# Side-chain swaps in a nanobody against a streptococcal DUF4160 protein

The starting design is a 116-residue nanobody (VHH) modelled against a DUF4160 domain-containing protein from Streptococcus. All structures and effects on binding are computed, not measured.

Target sequence: MPTLYLNHGLRIYINNREKGHNKPHVHVLYRDEDYSFAFDGEQLAGGKLPRKQLKEVRLYLENHQDYLNELWQSDF

Starting design: QLQLVESGGGLVQAGGSMRLSCAASGSLPDPVDGWHRQAPGKQRELVAAIYGDKTLYDDSVKGRFTISRDNTKNTVYLQMNSLKVEDTAVYYCAREDVYDTYATYWGQGTQVTVSS

Modelled complex:
């Protein structure tokens, strides 16, 4: 939670409840399906995300590495 | 139902300042409040967020924008200084439940246009 990115039903967010126990990752919500990705772009959970949306997610992650790490390590 | 109403947008010259307000008509127990922006043809991205006494800023606005919350007025503010043409966008406030990722409420948006 907070929502980091929203485009045509593709929502990227971090679940703060998961910060203390898990590898750093984001959640992606698309068409009512939930996926998770490590910050390096490795998919950790969820089904097959369509190719266009997969590229969109990985581009976002590539361009926001420092920001995502800061958010993950904060008390936010 | 929680409603969010943005105000304060408009036209401003580059280098200028503007303050956006987001008044909420309801409450969440432990909200994350945020400002997002969407330029034409681009995605909506988080600009700034506030949770309790913690704040977070996108790198593109650090040092120029300040998010704050007045709990007595149930209102969240975005003070925008040293505005640039690339800050032109529709700005949306959002309030999100820390414990329920599906409980996200959005305002209708307010246009900010920065002219050179």
């Amino acid at each position: 939670m907070p929502t980091l990115y929203l485009n045509h039903g593709l929502r990227i967010y971090i679940n703060n409840r998961e910060k203390g126990h898990n590898k750093p990752h984001v959640h992606v919500l698309y068409r009512d399906e939930d996926y998770s990705f490590a910050f390096d772009g490795e998919q950790l959970a969820g089904g097959k995300l369509p190719r266009k949306q997969l590229k969109e997610v990985r581009l976002y992650l590539e361009n926001h590495q420092d920001y995502l790490n800061e958010l993950w390590q904060s008390d936010f | 139902q929680l409603q969010l109403v943005e105000s304060g947008g408009g036209l401003v010259q580059a280098g200028g300042s503007m303050r956006l307000s987001c008044a909420a008509s309801g409450s969440l127990p432990d909200p994350v409040d945020g400002w997002h922006r969407q330029a034409p043809g681009k995605q909506r991205e988080l600009v700034a967020a506030i949770y309790g006494d913690k704040t977070l800023y996108d790198d593109s606005v650090k040092g120029r924008f300040t998010i704050s919350r007045d709990n007595t007025k149930n209102t969240v503010y975005l003070q925008m200084n040293s505005l640039k043409v690339e800050d032109t966008a529709v700005y949306y406030c959002a309030r999100e439940d820390v414990y329920d990722t599906y409980a996200t409420y959005w305002g209708q948006g307010t246009q900010v246009t920065v002219s050179s």

Numbering is sequential along each chain. The binder's framework residues Arg44 and Leu46 pair backbone to backbone with a target strand at Leu6 and Leu4. CDR1 and CDR2 gather around the target's last residue, Phe76, while CDR3 reaches target Pro2, Thr3, Arg11, Tyr13, Arg17 and Leu29. Each candidate is built from the best design so far, the incumbent, and compared with it.

## Glu96Ile and Val98Phe

In CDR3, Glu96 lies against target Pro2 and Thr3, hydrogen-bonds to Thr3 and forms a salt bridge with Arg11. Binder Val98 grazes target Met1. With isoleucine and phenylalanine in their places, the candidate is predicted to be a worse binder and is dropped. No reliable pose emerges. Losing glutamate's polar bonds may be responsible, but the swaps cannot be separated.

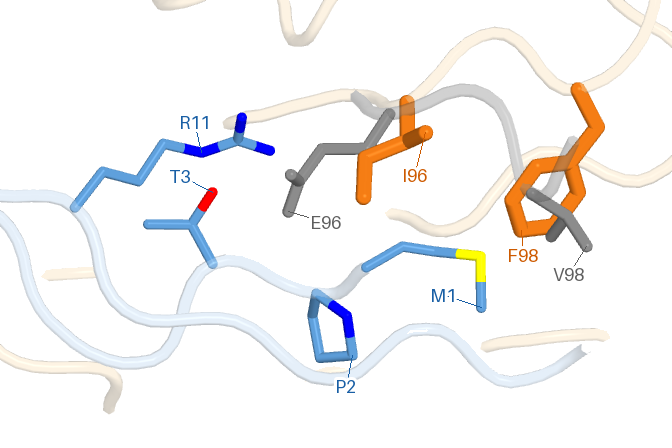
Glu96Ile and Val98Phe laid onto the earlier pose, with old side chains gray, new ones orange, and target Met1, Pro2, Thr3 and Arg11 blue. These views use one predicted model apiece and draw its polar contacts as dashes; a bond that most other predictions lack is treated as absent in the text.

## Lys54Ile

Lys54 in CDR2 rests on target Asp75 and forms a salt bridge with it. The computed binding outlook for Lys54Ile is negative, so lysine stays. The candidate's placement is uncertain, but a hydrocarbon side chain presumably makes a poor partner for aspartate.

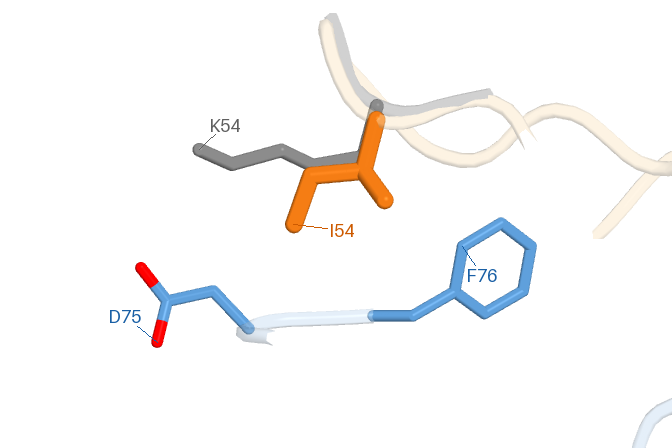
Lys54Ile laid onto the earlier pose beside target Asp75 and Phe76.

## Thr101Val

Thr101 in CDR3 touches target Tyr13, and its backbone hydrogen-bonds to target Arg11. With Thr101Val, predicted binding goes up, and this candidate becomes the incumbent. Valine keeps both contacts and adds target Met1. Exchanging a hydroxyl for a methyl preserves the branched shape and probably improves nonpolar packing.

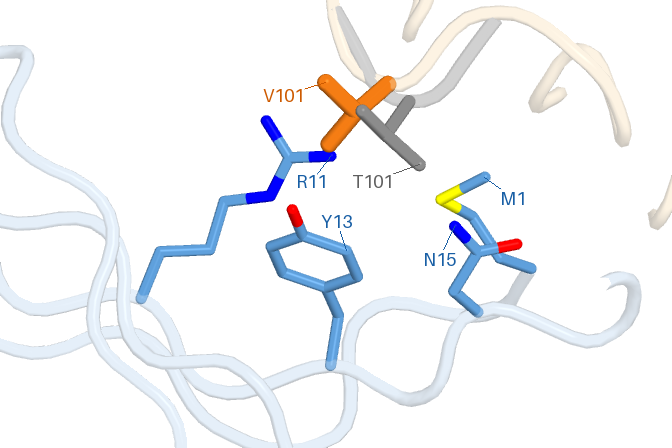
Thr101Val with target Met1, Arg11, Tyr13 and Asn15.

## Tyr51Arg

Tyr51 in CDR2 lies against target Phe76. In the Tyr51Arg variant, modelled recognition of the target improves, and the swap is carried forward. Arginine still touches Phe76, while binder Tyr99 loses its backbone hydrogen bond to target Arg17. These contacts do not explain the gain, although a long, positively charged side chain may suit the aromatic ring and the acidic Asp75 beside it.

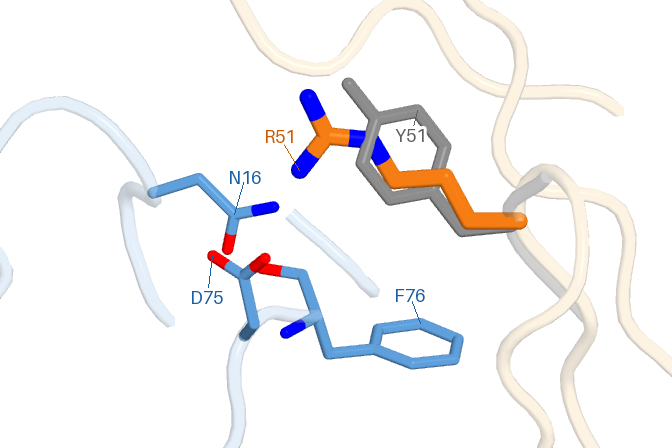
Tyr51Arg with target Asn16, Asp75 and Phe76.

## Leu56Trp

Leu56 in CDR2 sits on a hydrophobic patch formed by target Tyr67, Leu71 and Phe76. Leu56Trp is expected to make a worse binder and is set aside. Tryptophan keeps these partners and reaches target Glu70, but binder Arg44 loses its packing against target Leu6. The bulky ring may shift the nanobody at the framework's expense.

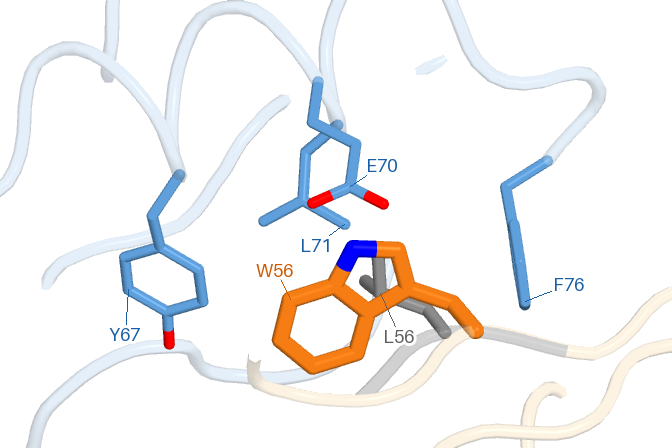
Leu56Trp with target Tyr67, Glu70, Leu71 and Phe76.

## Glu96Gln

The incumbent's Glu96 contacts target Pro2 and hydrogen-bonds to both the backbone and side chain of Thr3. The predicted outlook for Glu96Gln is strongly negative, and glutamate remains. Glutamine turns to target Met1, touching it and bonding to its backbone, while binder Val101 and Thr104 lose their hydrogen bonds to target Arg11. Because size hardly changes, the charged carboxylate probably helps hold the loop in place.

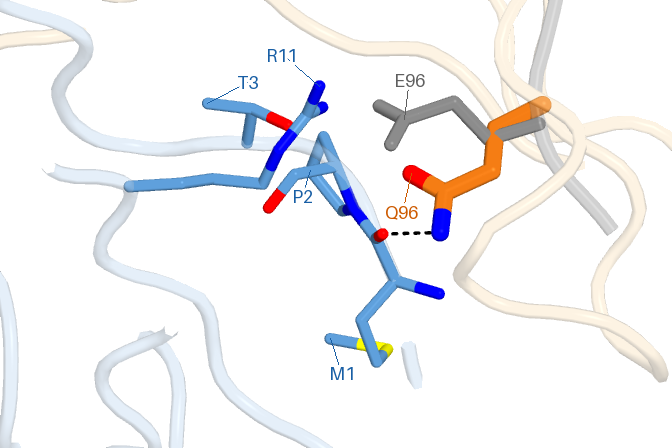
Glu96Gln with target Met1, Pro2, Thr3 and Arg11.

## Val98Ile

Val98 in CDR3 only brushes target Met1 and Asn16. With Val98Ile, computed binding stays about level, and the incumbent stands. Isoleucine packs against both residues and gains a backbone-to-backbone hydrogen bond with Met1. Closer contact here evidently need not bring a net benefit.

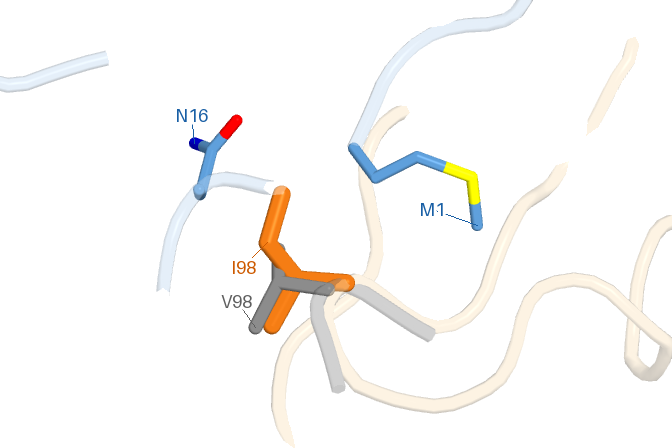
Val98Ile with target Met1 and Asn16.

## Tyr102Arg

Tyr102 in CDR3 leans on target Leu29. In the Tyr102Arg variant, predicted recognition roughly equals the incumbent's, so tyrosine is retained. Arginine keeps the Leu29 contact and hydrogen-bonds to the backbone of target Asp32. Its aliphatic stem may stand in for the ring, while the new bond may merely replace one with water.

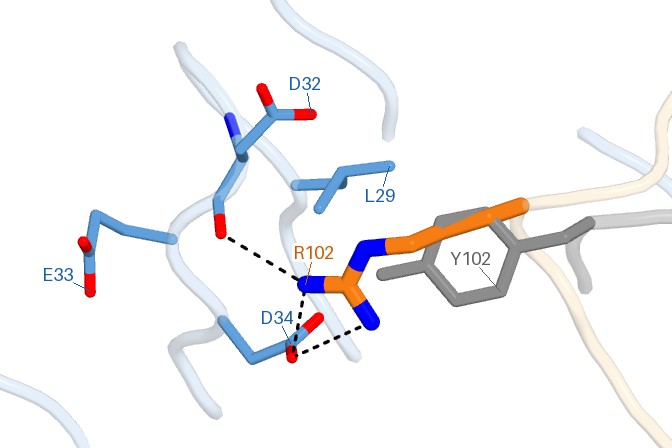
Tyr102Arg with target Leu29, Asp32, Glu33 and Asp34.

## Glu96Tyr

This swap puts an aromatic ring where binder Glu96 touches target Pro2 and bonds to Thr3. The candidate is modelled as a worse binder and is not kept. Tyrosine covers target Met1, Pro2 and Thr3 and retains the bond to Thr3's backbone, but not to its side chain. Binder Arg51, Leu56 and Val101 gain contacts, while Arg44 loses packing against target Leu6. The additions apparently cannot replace the carboxylate.

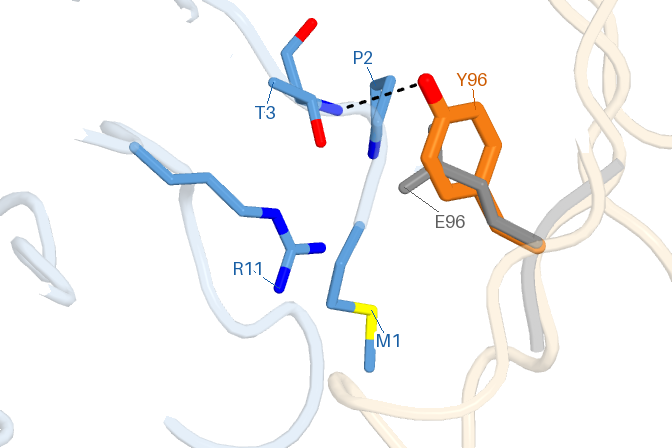
Glu96Tyr with target Met1, Pro2, Thr3 and Arg11.

## Leu56Tyr and Glu96Tyr

Tyrosines replace binder Leu56, which contacts target Tyr67, Leu71 and Phe76, and binder Glu96, which engages Pro2 and Thr3. The computed binding outlook is strongly negative, and both swaps are discarded. There is no dependable pose to inspect. Glu96Tyr alone costs less, suggesting that a ring at position 56 adds to the damage.

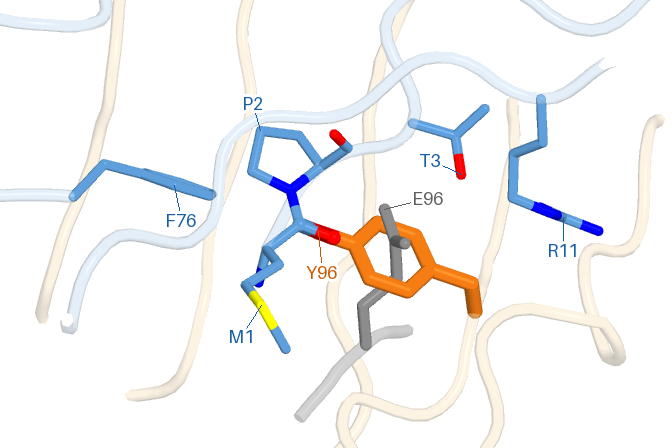
Glu96Tyr in the paired candidate, with target Met1, Pro2, Thr3, Arg11 and Phe76.

## Val32Ile and Thr104Val

Val32 in CDR1 touches target Pro2 and Phe76, and Thr104 in CDR3 hydrogen-bonds to target Arg11. With Val32Ile and Thr104Val together, predicted binding rises sharply, giving a new incumbent. Ile32 spans target Met1 and Phe76, and binder Val98 now meets target Arg17. Val104 gives up the hydrogen bond and only skims Thr3 and Arg11. The longer isoleucine may better fill the space between the target's two ends, but neither swap can be credited alone.

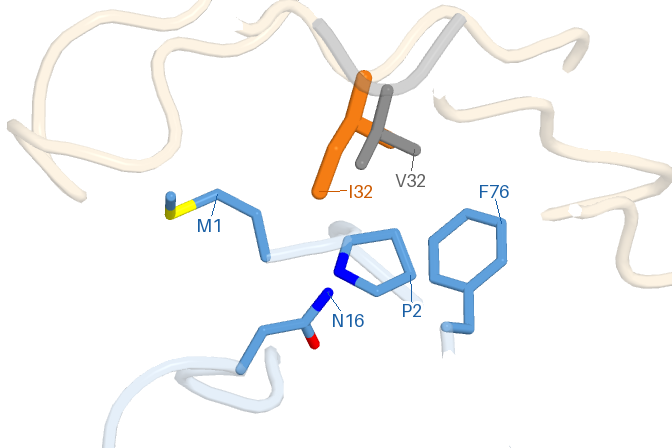
Val32Ile with target Met1, Pro2, Asn16 and Phe76.

## Val101Pro

Binder Val101 now contacts target Met1, Tyr13 and Asn15, with its backbone bonded to Arg11. Modelled recognition by the Val101Pro variant is about equal to the incumbent's, and valine stays. Proline keeps all but the Asn15 contact, and binder Tyr102 gains a hydrogen bond to target Asp34. The loop seems to accommodate this compact, rigid residue.

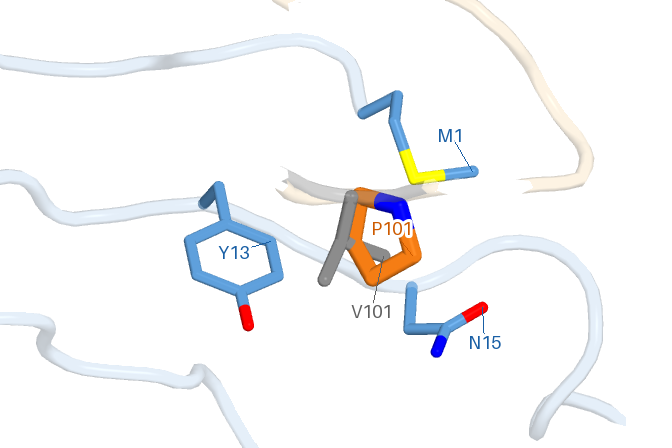
Val101Pro with target Met1, Tyr13 and Asn15.

## Tyr57Lys

Tyr57 in CDR2 makes only glancing contact with target Tyr67. Tyr57Lys is predicted to be a neutral change and is not adopted. Lysine is similarly peripheral, which probably explains why such different chemistry matters so little.

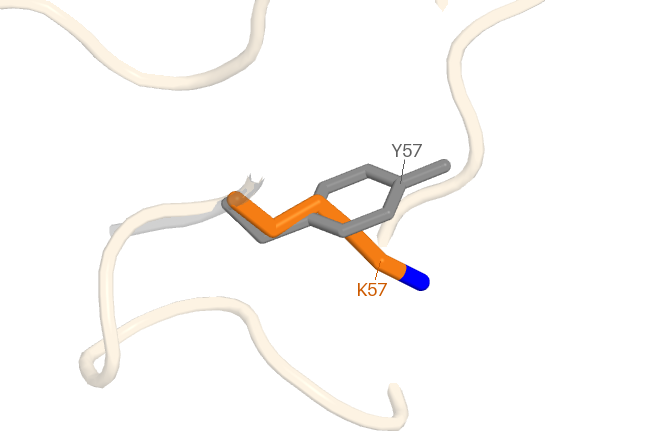
Tyr57Lys, with no target residue close enough to be drawn.

## Ile32Asp

Binder Ile32 lies against target Met1 and Phe76. The modelled binding outlook for Ile32Asp is negative, so isoleucine remains. Asp32 and binder Asp97 gain hydrogen bonds to Met1's backbone, but the packing at position 32 disappears. Binder Leu46 and Val98 also lose target Pro2 and Arg17, respectively. A short, charged side chain probably fits poorly between these nonpolar partners.

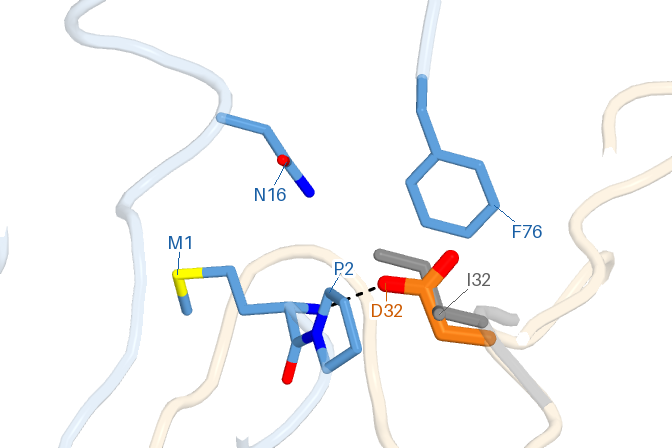
Ile32Asp with target Met1, Pro2, Asn16 and Phe76.

## Glu96Trp

In this incumbent, Glu96 touches target Met1, Pro2 and Thr3, hydrogen-bonds to Thr3 and pairs its charge with Arg11. With Glu96Trp, computed binding falls steeply, and the swap is rejected. Tryptophan contacts Met1 and Pro2 and bonds to Met1's backbone, but loses Thr3 and Arg11. Binder Val98 and Trp106 lose packing too. The missing carboxylate is again the likely cause, perhaps compounded by bulk.

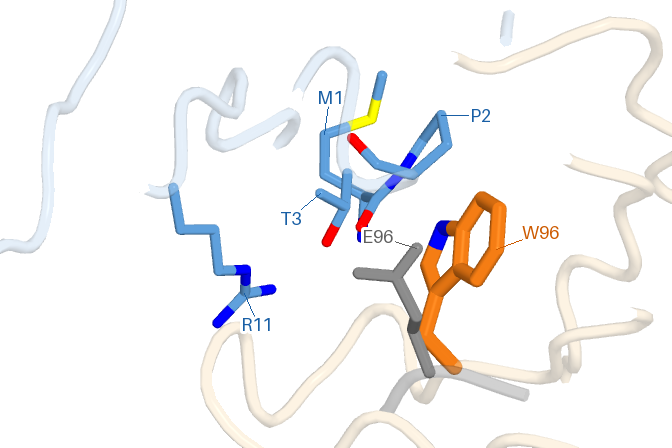
Glu96Trp with target Met1, Pro2, Thr3 and Arg11.

## Leu56Val and Val101Glu

Binder Leu56 covers target Tyr67, Leu71 and Phe76, while binder Val101 meets Met1, Arg11, Tyr13 and Asn15. With valine at 56 and glutamate at 101, predicted recognition is about unchanged, and the incumbent stands. Val56 loses Tyr67. Glu101 loses Met1 but hydrogen-bonds to Tyr13 and Asn15 and keeps the backbone bond to Arg11. Binder Tyr102 gains target Asp34, while binder Tyr99 loses Arg17. Polar gains may offset the lost packing.

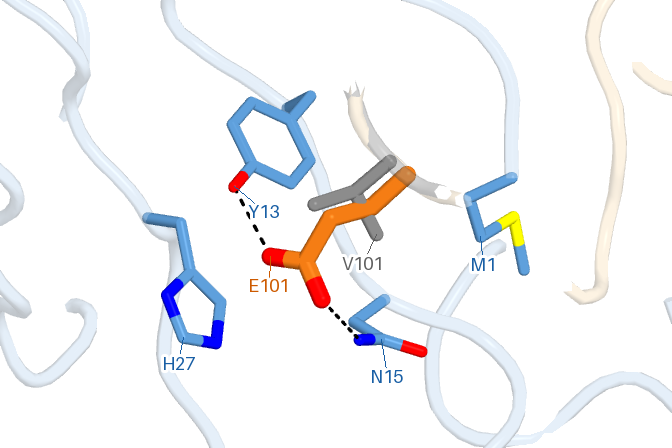
Val101Glu with target Met1, Tyr13, Asn15 and His27.

## Arg51Ile

Binder Arg51 rests against target Phe76. Arg51Ile is expected to give a far worse binder, so arginine is kept. Isoleucine touches target Pro2 and Phe76, and binder Asp97 gains a backbone bond to Met1. However, binder Ile32 and Ala49 lose Phe76, and Leu46 loses Pro2. Besides removing a charge, the branched side chain may disturb its neighbours' packing.

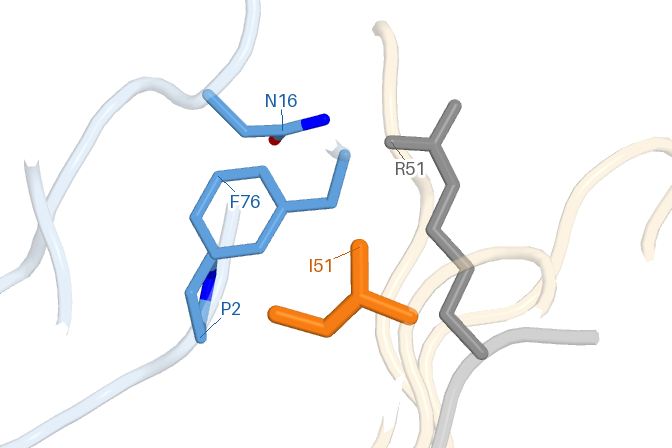
Arg51Ile with target Pro2, Asn16 and Phe76.

## Arg51Thr and Val101Ile

Threonine replaces binder Arg51 beside target Phe76, and isoleucine replaces binder Val101 beside Met1, Tyr13 and Asn15. Computed recognition is poorer than the incumbent's, and neither swap is retained. Thr51 still touches Phe76, Ile101 loses only Asn15, and binder Lys54 gains a bond to the backbone of target Asp75. Loss of arginine is a plausible cause, though this pair does not isolate it.

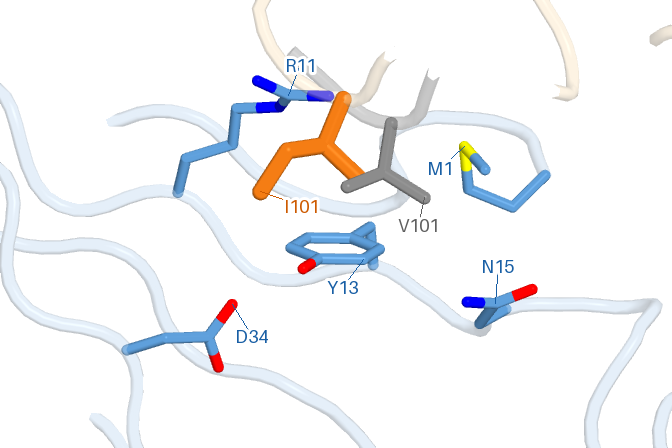
Val101Ile with target Met1, Arg11, Tyr13, Asn15 and Asp34.

## Val32Ile, Tyr51Arg, Thr101Val and Thr104Val combined

The best design overall carries these four swaps. Its interface is modelled with confidence, and it is predicted to bind far better than the start.

Final design: QLQLVESGGGLVQAGGSMRLSCAASGSLPDPIDGWHRQAPGKQRELVAAIRGDKTLYDDSVKGRFTISRDNTKNTVYLQMNSLKVEDTAVYYCAREDVYDVYAVYWGQGTQVTVSS

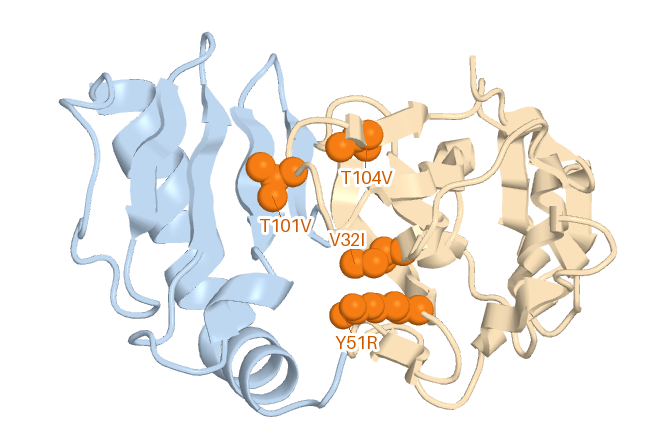
The whole final complex, with the target pale blue, the binder pale orange and side chains that differ from the start as orange spheres.

The predictions favor a binder that grips both ends of the target chain while its framework pairs with the strand at target Leu4 and Leu6. Binder position 96 calls for glutamate, facing target Thr3 and Arg11. Around target Phe76, the preferred binder residues are an aliphatic side chain at 32, arginine at 51 and a moderately sized hydrophobe such as leucine at 56, with lysine at 54 beside target Asp75. Isoleucine at 32 and valine at 104 are supported as a pair.

At binder position 101, valine is favored over threonine and proline does about as well, with the backbone bond to target Arg11 surviving every swap there. Positions 57, 98 and 102 tolerate the single swaps tried. The predictions argue against replacing Glu96, even with glutamine, and against an aromatic ring at 56, aspartate at 32, isoleucine at 54 or a short branched residue at 51. Added contacts alone are a poor guide, because they often come with losses elsewhere in the interface.